# Minibinder variants against an NYN domain-containing protein

The target is an NYN domain-containing protein from Alphaproteobacteria.

Target sequence: MVNINSQDRIGLFIDGSNLYAAARALAFDIDYKRLLDAFAEKGRLIRAFYYTALIEDQEYSPIRPLVDWLDYNGYTMVTKPAKEFTDSMGRRKIKGNMDIELAVDMIEMAPVLDHVVLFSGDGDFRRLVEAVQRKGLLVSVVSTVRSQPPTK

Starting binder sequence: DDDGLLALLITQIRYDPRRRRFRVVRVRIIFFREPGRRGSEEALERQVRALAREIKRQRRELGARFARRIEVVAADLSEAEARRARRLLRRLLR

Predicted structure:
């Protein structure tokens, strides 16, 4: 009988910008402690990485208290400066994704993991998943689902 | 407006590099609720219907490569709510 293995070594890899944006769109404040607990019940949680770009020139950053909390409470925070641009129409644009940082960390952690859990909203992660699975790891992908479709 | 209910759809996948395609081998759903929010049957039903739509979309895309069994994890649901969600989801996915 194949054992559903509570001994699996699990790594969480969270694209925080996508998850944070989804939570804000739902007006929902995610309980990241309970998120960790839900995955820890399924095996041994080795590491939880949270990836976010931080806007350099911002008087107010609603994500900074979360980043500080996560860092203090067992997440491995991976951040880099993001640049906010204003286009010629006055619209704000943000530049700074973390796909490379996430991919490098996942590949480097693979030898000590059995199962990777990837939180990604826009997921051009196909090549990464292929590489990880060639190393013998299981991959789970997490997405959010809204209770209603957006109205027009 | 969603009564503080968030659903996460968790798909465990396996990539077959010889055939260059993914297979979904396990599907789990976790519900989270904002602390202090009361559950309502209407909000849960709306979330389950949204989940059913997304699962149907993935089934159409993947066909036999999509797992048939879907596990509801009752992280922030009562046992009664979890049973209701499972029953409704099974009905919708028939």
């Amino acid at each position: 009988m194949v054992n559903i293995n509570s001994q699996d070594r699990i790594g969480l890899f969270i694209d925080g910008s996508n998850l944070y944006a989804a939570a804000r769109a739902l007006a929902f404040d995610i309980d990241y402690k309970r998120l960790l607990d839900a995955f820890a019940e399924k095996g041994r949680l080795i590491r939880a990485f949270y990836y976010t770009a931080l806007i350099e020139d911002q008087e107010y950053s609603p994500i900074r208290p979360l980043v500080d909390w996560l860092d203090y409470n067992g997440y491995t925070m991976v951040t880099k400066p993001a640049k906010e641009f204003t286009d010629s129409m006055g619209r704000r644009k943000i530049k700074g994704n973390m796909d490379i940082e996430l991919a490098v960390d996942m590949i480097e952690m693979a030898p000590v993991l059995d199962h990777v859990v990837l939180f990604s909203g826009d997921g051009d992660f196909r090549r990464l998943v292929e590489a990880v699975q060639r190393k013998g790891l299981l991959v789970s992908v997490v997405s959010t689902v809204r209770s209603q479709p957006p109205t027009k | 407006d969603d009564d503080g209910l968030l659903a996460l759809l968790i798909t465990q996948i396996r990539y077959d590099p010889r055939r260059r395609r993914f297979r979904v081998v396990r599907v789990r759903i976790i519900f989270f609720r904002e602390p202090g929010r009361r559950g309502s049957e209407e909000a849960l039903e709306r979330q389950v219907r949204a989940l059913a739509r997304e699962i149907k979309r993935q089934r159409r895309e993947l066909g036999a490569r999509f797992a048939r069994r879907i596990e509801v994890v009752a992280a922030d649901l009562s046992e009664a709510e979890a049973r209701r969600a499972r029953r409704l989801l099974r009905r919708l996915l028939r």

Every structure and effect reported here was computed, and none was measured.

## The flank around target F28 and R34

Mutant 1 was E34N+R53M. Binder E34, in a loop, lay against target F28 and hydrogen-bonded to the D29 backbone, while helix residue R53 grazed target S147, Q148 and P149. Predicted stability was essentially unchanged, so the starting design remained the parent. N34 kept both interactions and added a bond to the target A27 backbone, and M53 made no lasting contact. A neutral amide apparently could stand in for the acid.

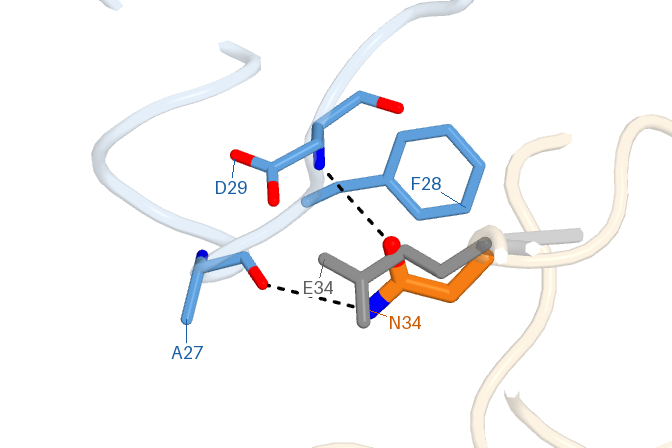
E34N beside target A27, F28 and D29, with the old side chain gray, the new one orange and target residues blue, as in all close-ups. Here and below, any dashes link polar atoms that lie close in one sampled model; the text follows the consensus of the predictions, so the two can differ.

Mutant 2, R33Y+E34L, changed the same glutamate and its neighbor in the binder's second strand, which only brushed target F28. The pair was predicted to destabilize the complex and was dropped. Y33 had no steady partner, and L34 rested on target L26 instead of F28. Leucine's side chain cannot hydrogen-bond to the target backbone, a plausible cost, although the tyrosine may have contributed.

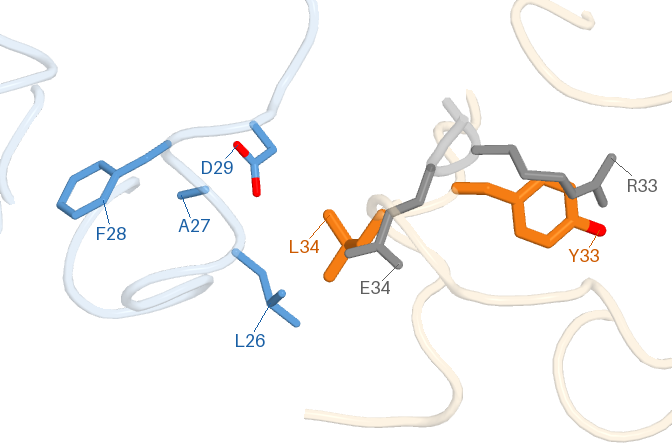
E34L and R33Y with target L26, A27, F28 and D29.

Mutant 3 was L51V+A75R. Binder L51, in the first helix, touched target V145, and loop residue A75 hydrogen-bonded through its backbone to target R34. These swaps were predicted to stabilize the complex, and the mutant became the parent. V51 still met V145, while R75 lay across target A38 and formed a salt bridge with E41. Binder F32 gained target A38 and lost F28. The new charge pair may have outweighed repulsion from nearby target R34, but neither swap was tested alone.

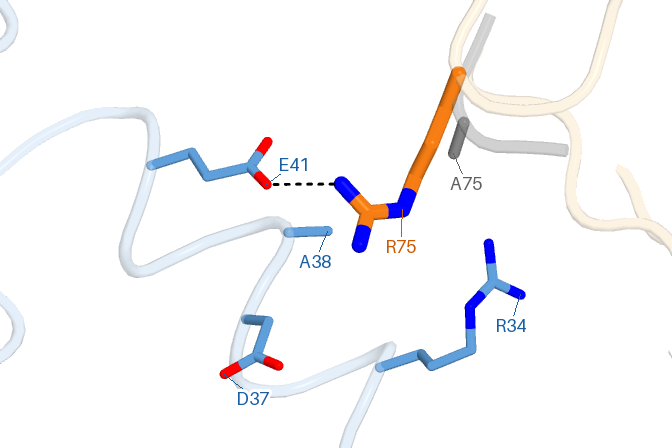
A75R with target R34, D37, A38 and E41.

## The binder's first strand

In mutant 4, L6F+P35R, the first-strand leucine had been nestled against target F28 and I30, whereas loop residue P35 had no regular partner. The prediction was a less stable complex, and the parent was kept. F6 lay against target R146, R35 made no steady contact, and binder E34 lost its hold on target F28 and D29. The larger ring may have shifted this end of the binder off its hydrophobic patch.

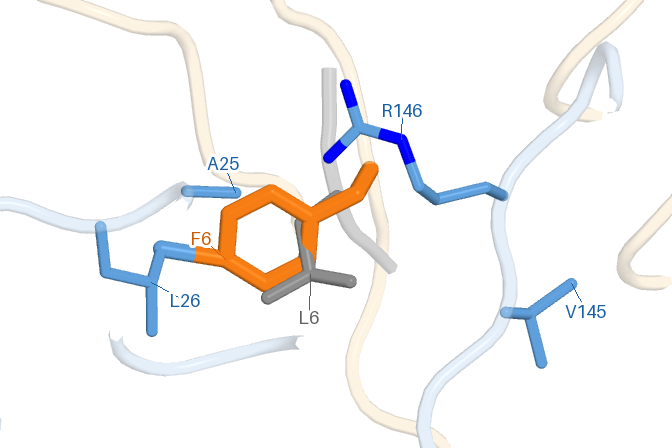
L6F with target A25, L26, V145 and R146, the old binder laid onto the new pose.

Mutant 5 carried Q12H+R14D, farther along the strand. Binder Q12 had lightly touched target H115, L138, V139 and S140, and R14 had skimmed Q133 and L138. This combination was also predicted to destabilize the complex. H12 hydrogen-bonded to S140, and D14 retained only a faint contact with Q133. A short acid may suit the surface near L138 less well than arginine's long stem, though the contacts offered no clear explanation.

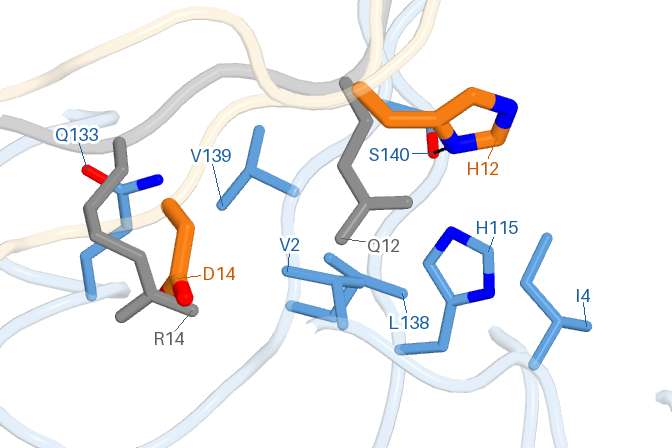
Q12H and R14D with target H115, Q133, L138, V139 and S140.

Mutant 6, L6F+I10V, altered the leucine at target F28 and I30 together with the isoleucine that sat against target F39 and V142. Predicted stability fell, and the parent stood. F6 kept only F28, V10 kept only V142, and binder F32 came away from target R34, L35 and A38. Enlarging one side chain while shrinking another may have disturbed the seating of the binder's sheet.

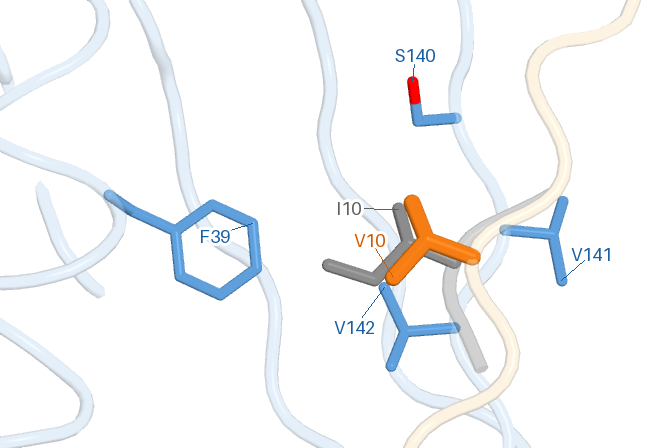
I10V with target F39, S140, V141 and V142.

Mutant 7 paired the same valine with a swap at the binder's N-terminus, as D1S+I10V. D1 had made no consistent target contact. The mutant was predicted to stabilize the complex and replaced the parent. S1 grazed target L26, and this time V10 reached both F39 and V142. Binder I30 gained target F39 and binder V73 gained target M1, although a backbone bond from binder A7 to target V145 disappeared. The smaller valine may have let the surfaces settle together, but its effect could not be separated from that of S1.

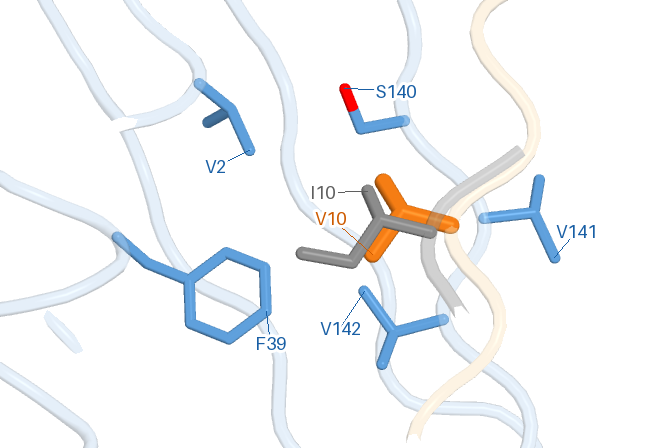
I10V with target V2, F39, S140, V141 and V142.

Mutant 8 was L6F+Q58K. Binder L6 still contacted target F28 and I30, and helix residue Q58 just reached target S143. No appreciable change in stability was predicted, so the swaps were not retained. F6 spread over target L19, A22, A23, L26, F28 and I30, while K58 remained marginal. Binder F22 lost target R126 and V73 lost target M1, which may have offset the ring's broader burial.

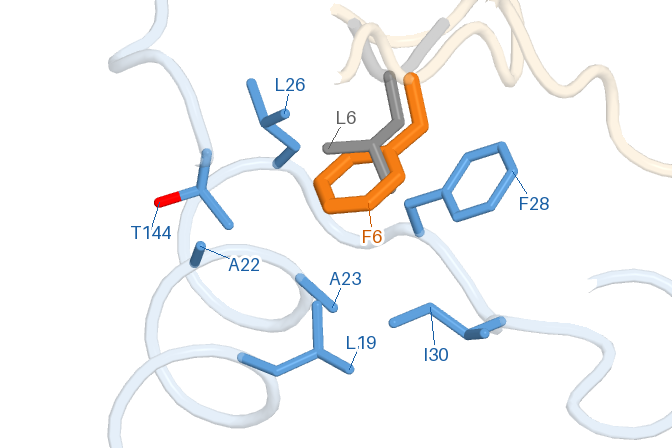
L6F with target L19, A22, A23, L26, F28, I30 and T144.

## Around target L26, F28 and V145

Mutant 9 was R28L+Q47W. Binder R28, on the second strand, lay against target V2 and hydrogen-bonded to its backbone, while helix residue Q47 brushed target L26 and V145. Predicted stability stayed level, and the parent was unchanged. L28 kept the V2 contact without the bond, and W47 covered target L26, V145, R146 and S147. The added aromatic surface may have been balanced by the missing bond and another loss of the contact between binder F22 and target R126.

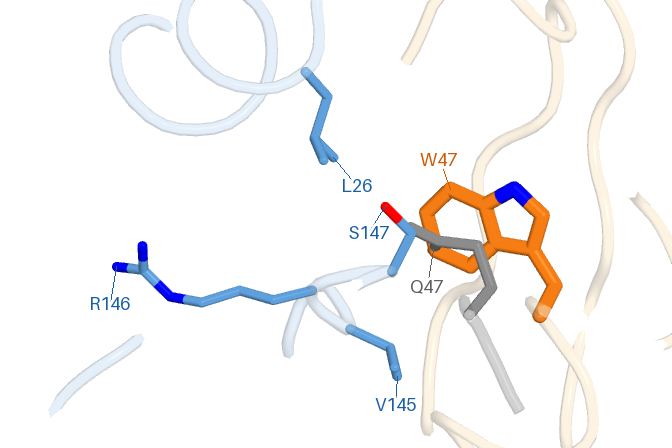
Q47W with target L26, V145, R146 and S147.

Mutant 10, L6F+T11L, replaced the leucine at target F28 and I30 and a threonine whose backbone paired with target V141. It was predicted to destabilize the complex. L11 preserved the pairing, but F6 touched only F28. Binder L8 and V10 both left target F39, and Q12 lost a hydrogen bond it had made to target S140 in the parent. Backbone pairing alone seemed insufficient when the strand's side chains fitted less closely.

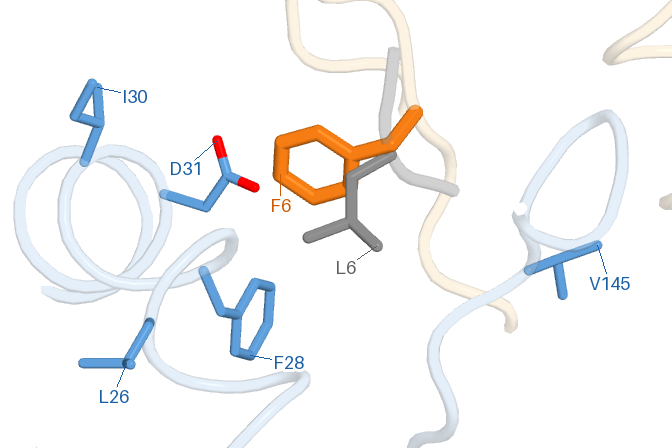
L6F with target L26, F28, I30, D31 and V145.

Mutant 11 repeated L6F+P35R on the newer parent, where L6 met target F28 and I30 and P35 again had no steady partner. Here the predicted effect was neutral, and the swaps were not adopted. F6 contacted target L19, A22, A23, L26 and F28, while R35 approached the like-charged target R34. The contrast with mutant 4 suggested that the ring's placement depended on the surrounding sequence.

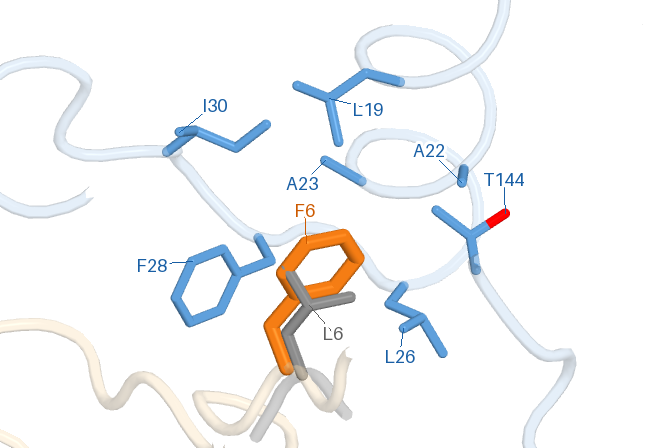
L6F with target L19, A22, A23, L26, F28, I30 and T144.

Mutant 12, L6F+R65P, combined the same leucine swap with one at a binder loop arginine that had no stable target contact. Destabilization was predicted. P65 likewise found no partner, F6 reached only target F28, and binder L8 and V10 lost target F39. Across these mutants, F6 appeared to be tolerated only when it settled among target L19, A22 and A23, and even then no gain was predicted.

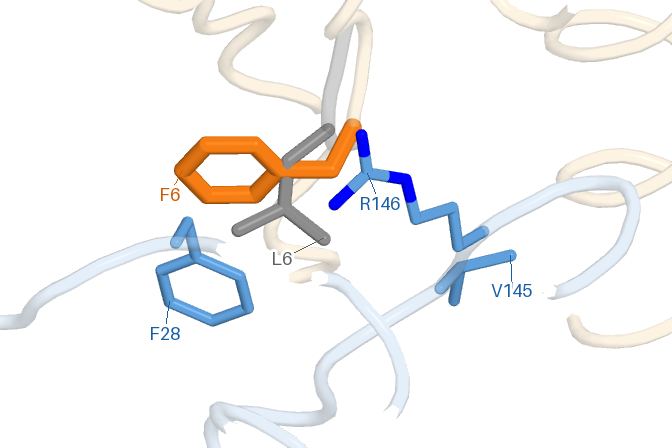
L6F with target F28, V145 and R146, the old binder laid onto the new pose.

## The rim of the interface

Mutant 13 was R14A+D76Q. In the parent, binder R14 rested against target L138, and loop residue D76 formed a salt bridge with target R34. The swaps were predicted to destabilize the complex severely. A14 only skimmed Q133 and L138, Q76 only skimmed R34, and binder L8 lost target F39. Removing both a long side chain and a charge pair probably loosened two separate anchors.

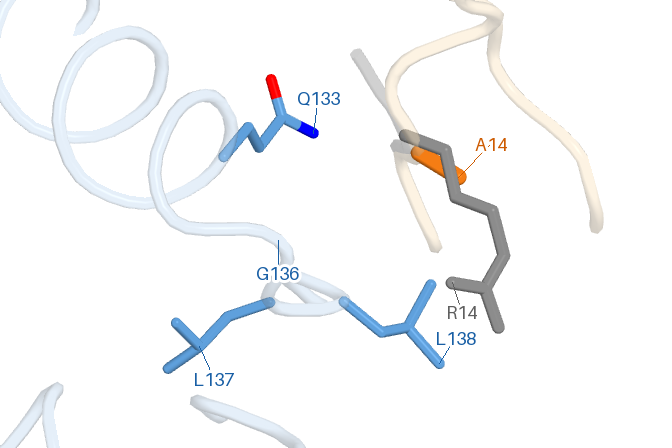
R14A with target Q133, G136, L137 and L138.

Mutant 14, R26Y+R28H, changed second-strand arginines facing the target's N-terminus. Binder R26 had grazed target I4, and R28 had touched and hydrogen-bonded to target V2. The modelled complex was less stable than the parent. Y26 stayed marginal, while H28 lay against target K42 instead of V2. Losing that N-terminal contact may have mattered, as may the separation of binder L8 from target F39.

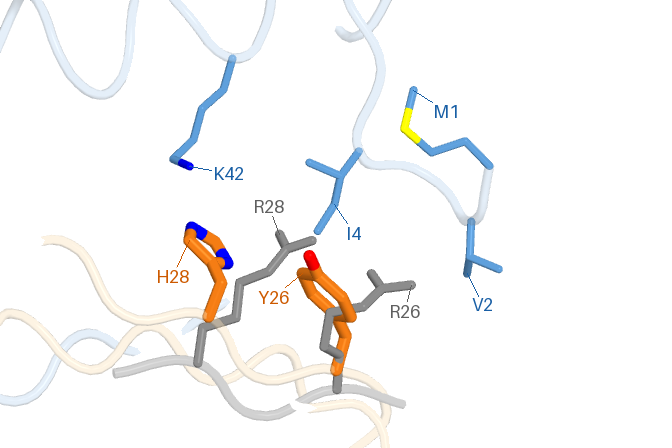
R28H and R26Y with target M1, V2, I4 and K42.

Mutant 15 was Q47V+E61Y, both in the binder's first helix. Q47 had lightly contacted target L26 and V145, and the E61 backbone had hydrogen-bonded to target R126. These swaps, too, were predicted to destabilize the complex. V47 only brushed V145, Y61 only brushed R126, and binder L8 again left target F39. Although the lost R126 bond involved the backbone, a negative side chain may have helped keep the arginine nearby.

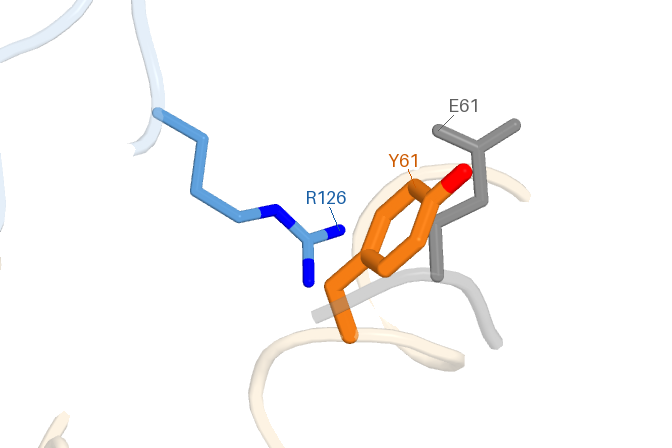
E61Y with target R126.

Mutant 16, Q12R+D76P, replaced the binder residues that hydrogen-bonded to target S140 and paired with target R34. A large drop in stability was predicted. R12 lay along target L138 and bonded to the N3 backbone, but P76 had no lasting contact, and binder L8 and V10 lost target F39. The missing salt bridge, shared with mutant 13, was a likely contributor.

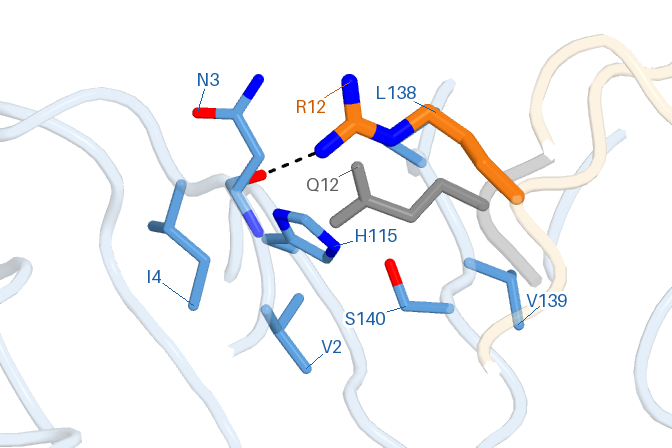
Q12R with target V2, N3, I4, H115, L138, V139 and S140.

Mutant 17 was E34A+D76A. Binder E34 had lain against target F28 and D29, bonding to the latter's backbone, and D76 had paired with target R34. The swaps were predicted to destabilize the complex, though less sharply than mutants 13 and 16. A34 merely grazed target L26 and F28, and A76 made no steady contact. Alanine could supply neither polar interaction, which probably weakened this flank.

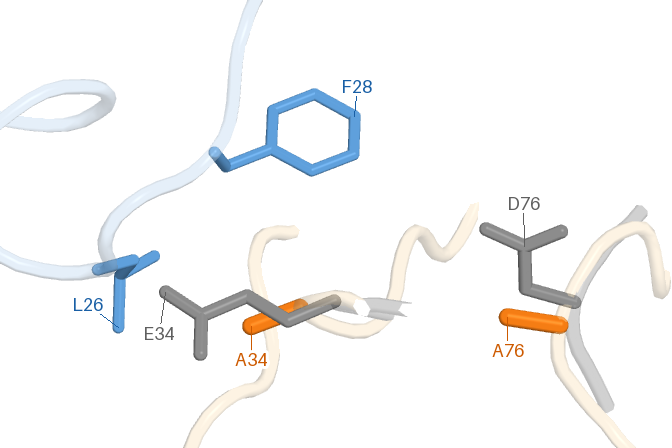
E34A and D76A with target L26 and F28, the old binder laid onto the new pose.

Mutant 18, L5I+R26K, made conservative swaps in the binder's first and second strands. L5 had skimmed target L26 and F28, and R26 had skimmed target I4. Predicted stability declined, and the parent was retained. I5 still brushed L26 and K26 had no regular partner, changes that hardly explained the result. More telling, perhaps, binder L8 and V10 again lost target F39.

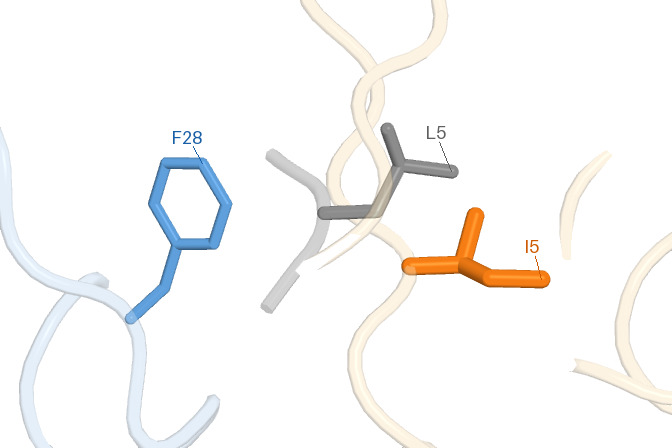
L5I with target F28.

## The interface as a whole

The best design was mutant 7, which carried D1S+I10V+L51V+A75R and was predicted to form a much more stable complex than the starting binder. Its interface was modelled with confidence.

Final binder sequence: SDDGLLALLVTQIRYDPRRRRFRVVRVRIIFFREPGRRGSEEALERQVRAVAREIKRQRRELGARFARRIEVVARDLSEAEARRARRLLRRLLR

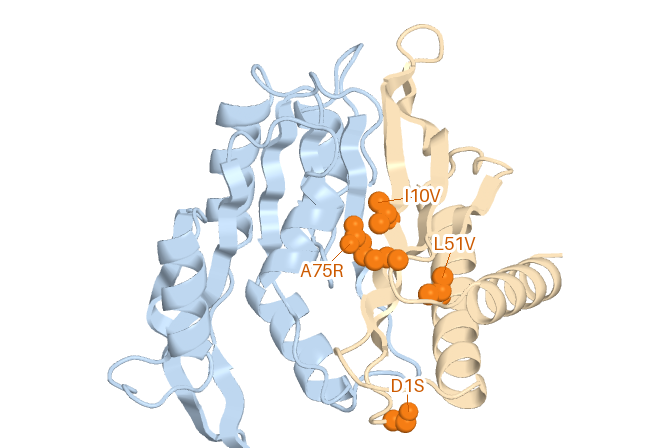
The whole final complex, with the target pale blue, the binder pale orange and side chains that differ from the start shown as orange spheres.

The predictions favored a binder strand whose backbone, at positions 9, 11 and 13, paired with target S143, V141 and V139. Aliphatic side chains carried its packing: L6 against target F28 and I30, and L8 and V10 against target F39 and V142. Binder I30 and F32 extended this nonpolar surface over target F39 and the helix bearing L35 and A38, while V51 met target V145. Every mutant that lost the contact between binder L8 and target F39 was predicted to be less stable.

At the rim, the predictions favored an acid at binder position 76 for target R34 and, as one of a pair of swaps, an arginine at 75 for target E41. They were also consistent with a hydrogen-bonding side chain at 34 for the target D29 backbone, glutamine at 12 for S140, and long side chains at 14 and 28 for L138 and V2. They argued against replacing D76 or shortening R14, although those swaps never occurred alone. Mutants with aromatic bulk at position 6 or 47 gave no predicted gain, even when they covered more of the target.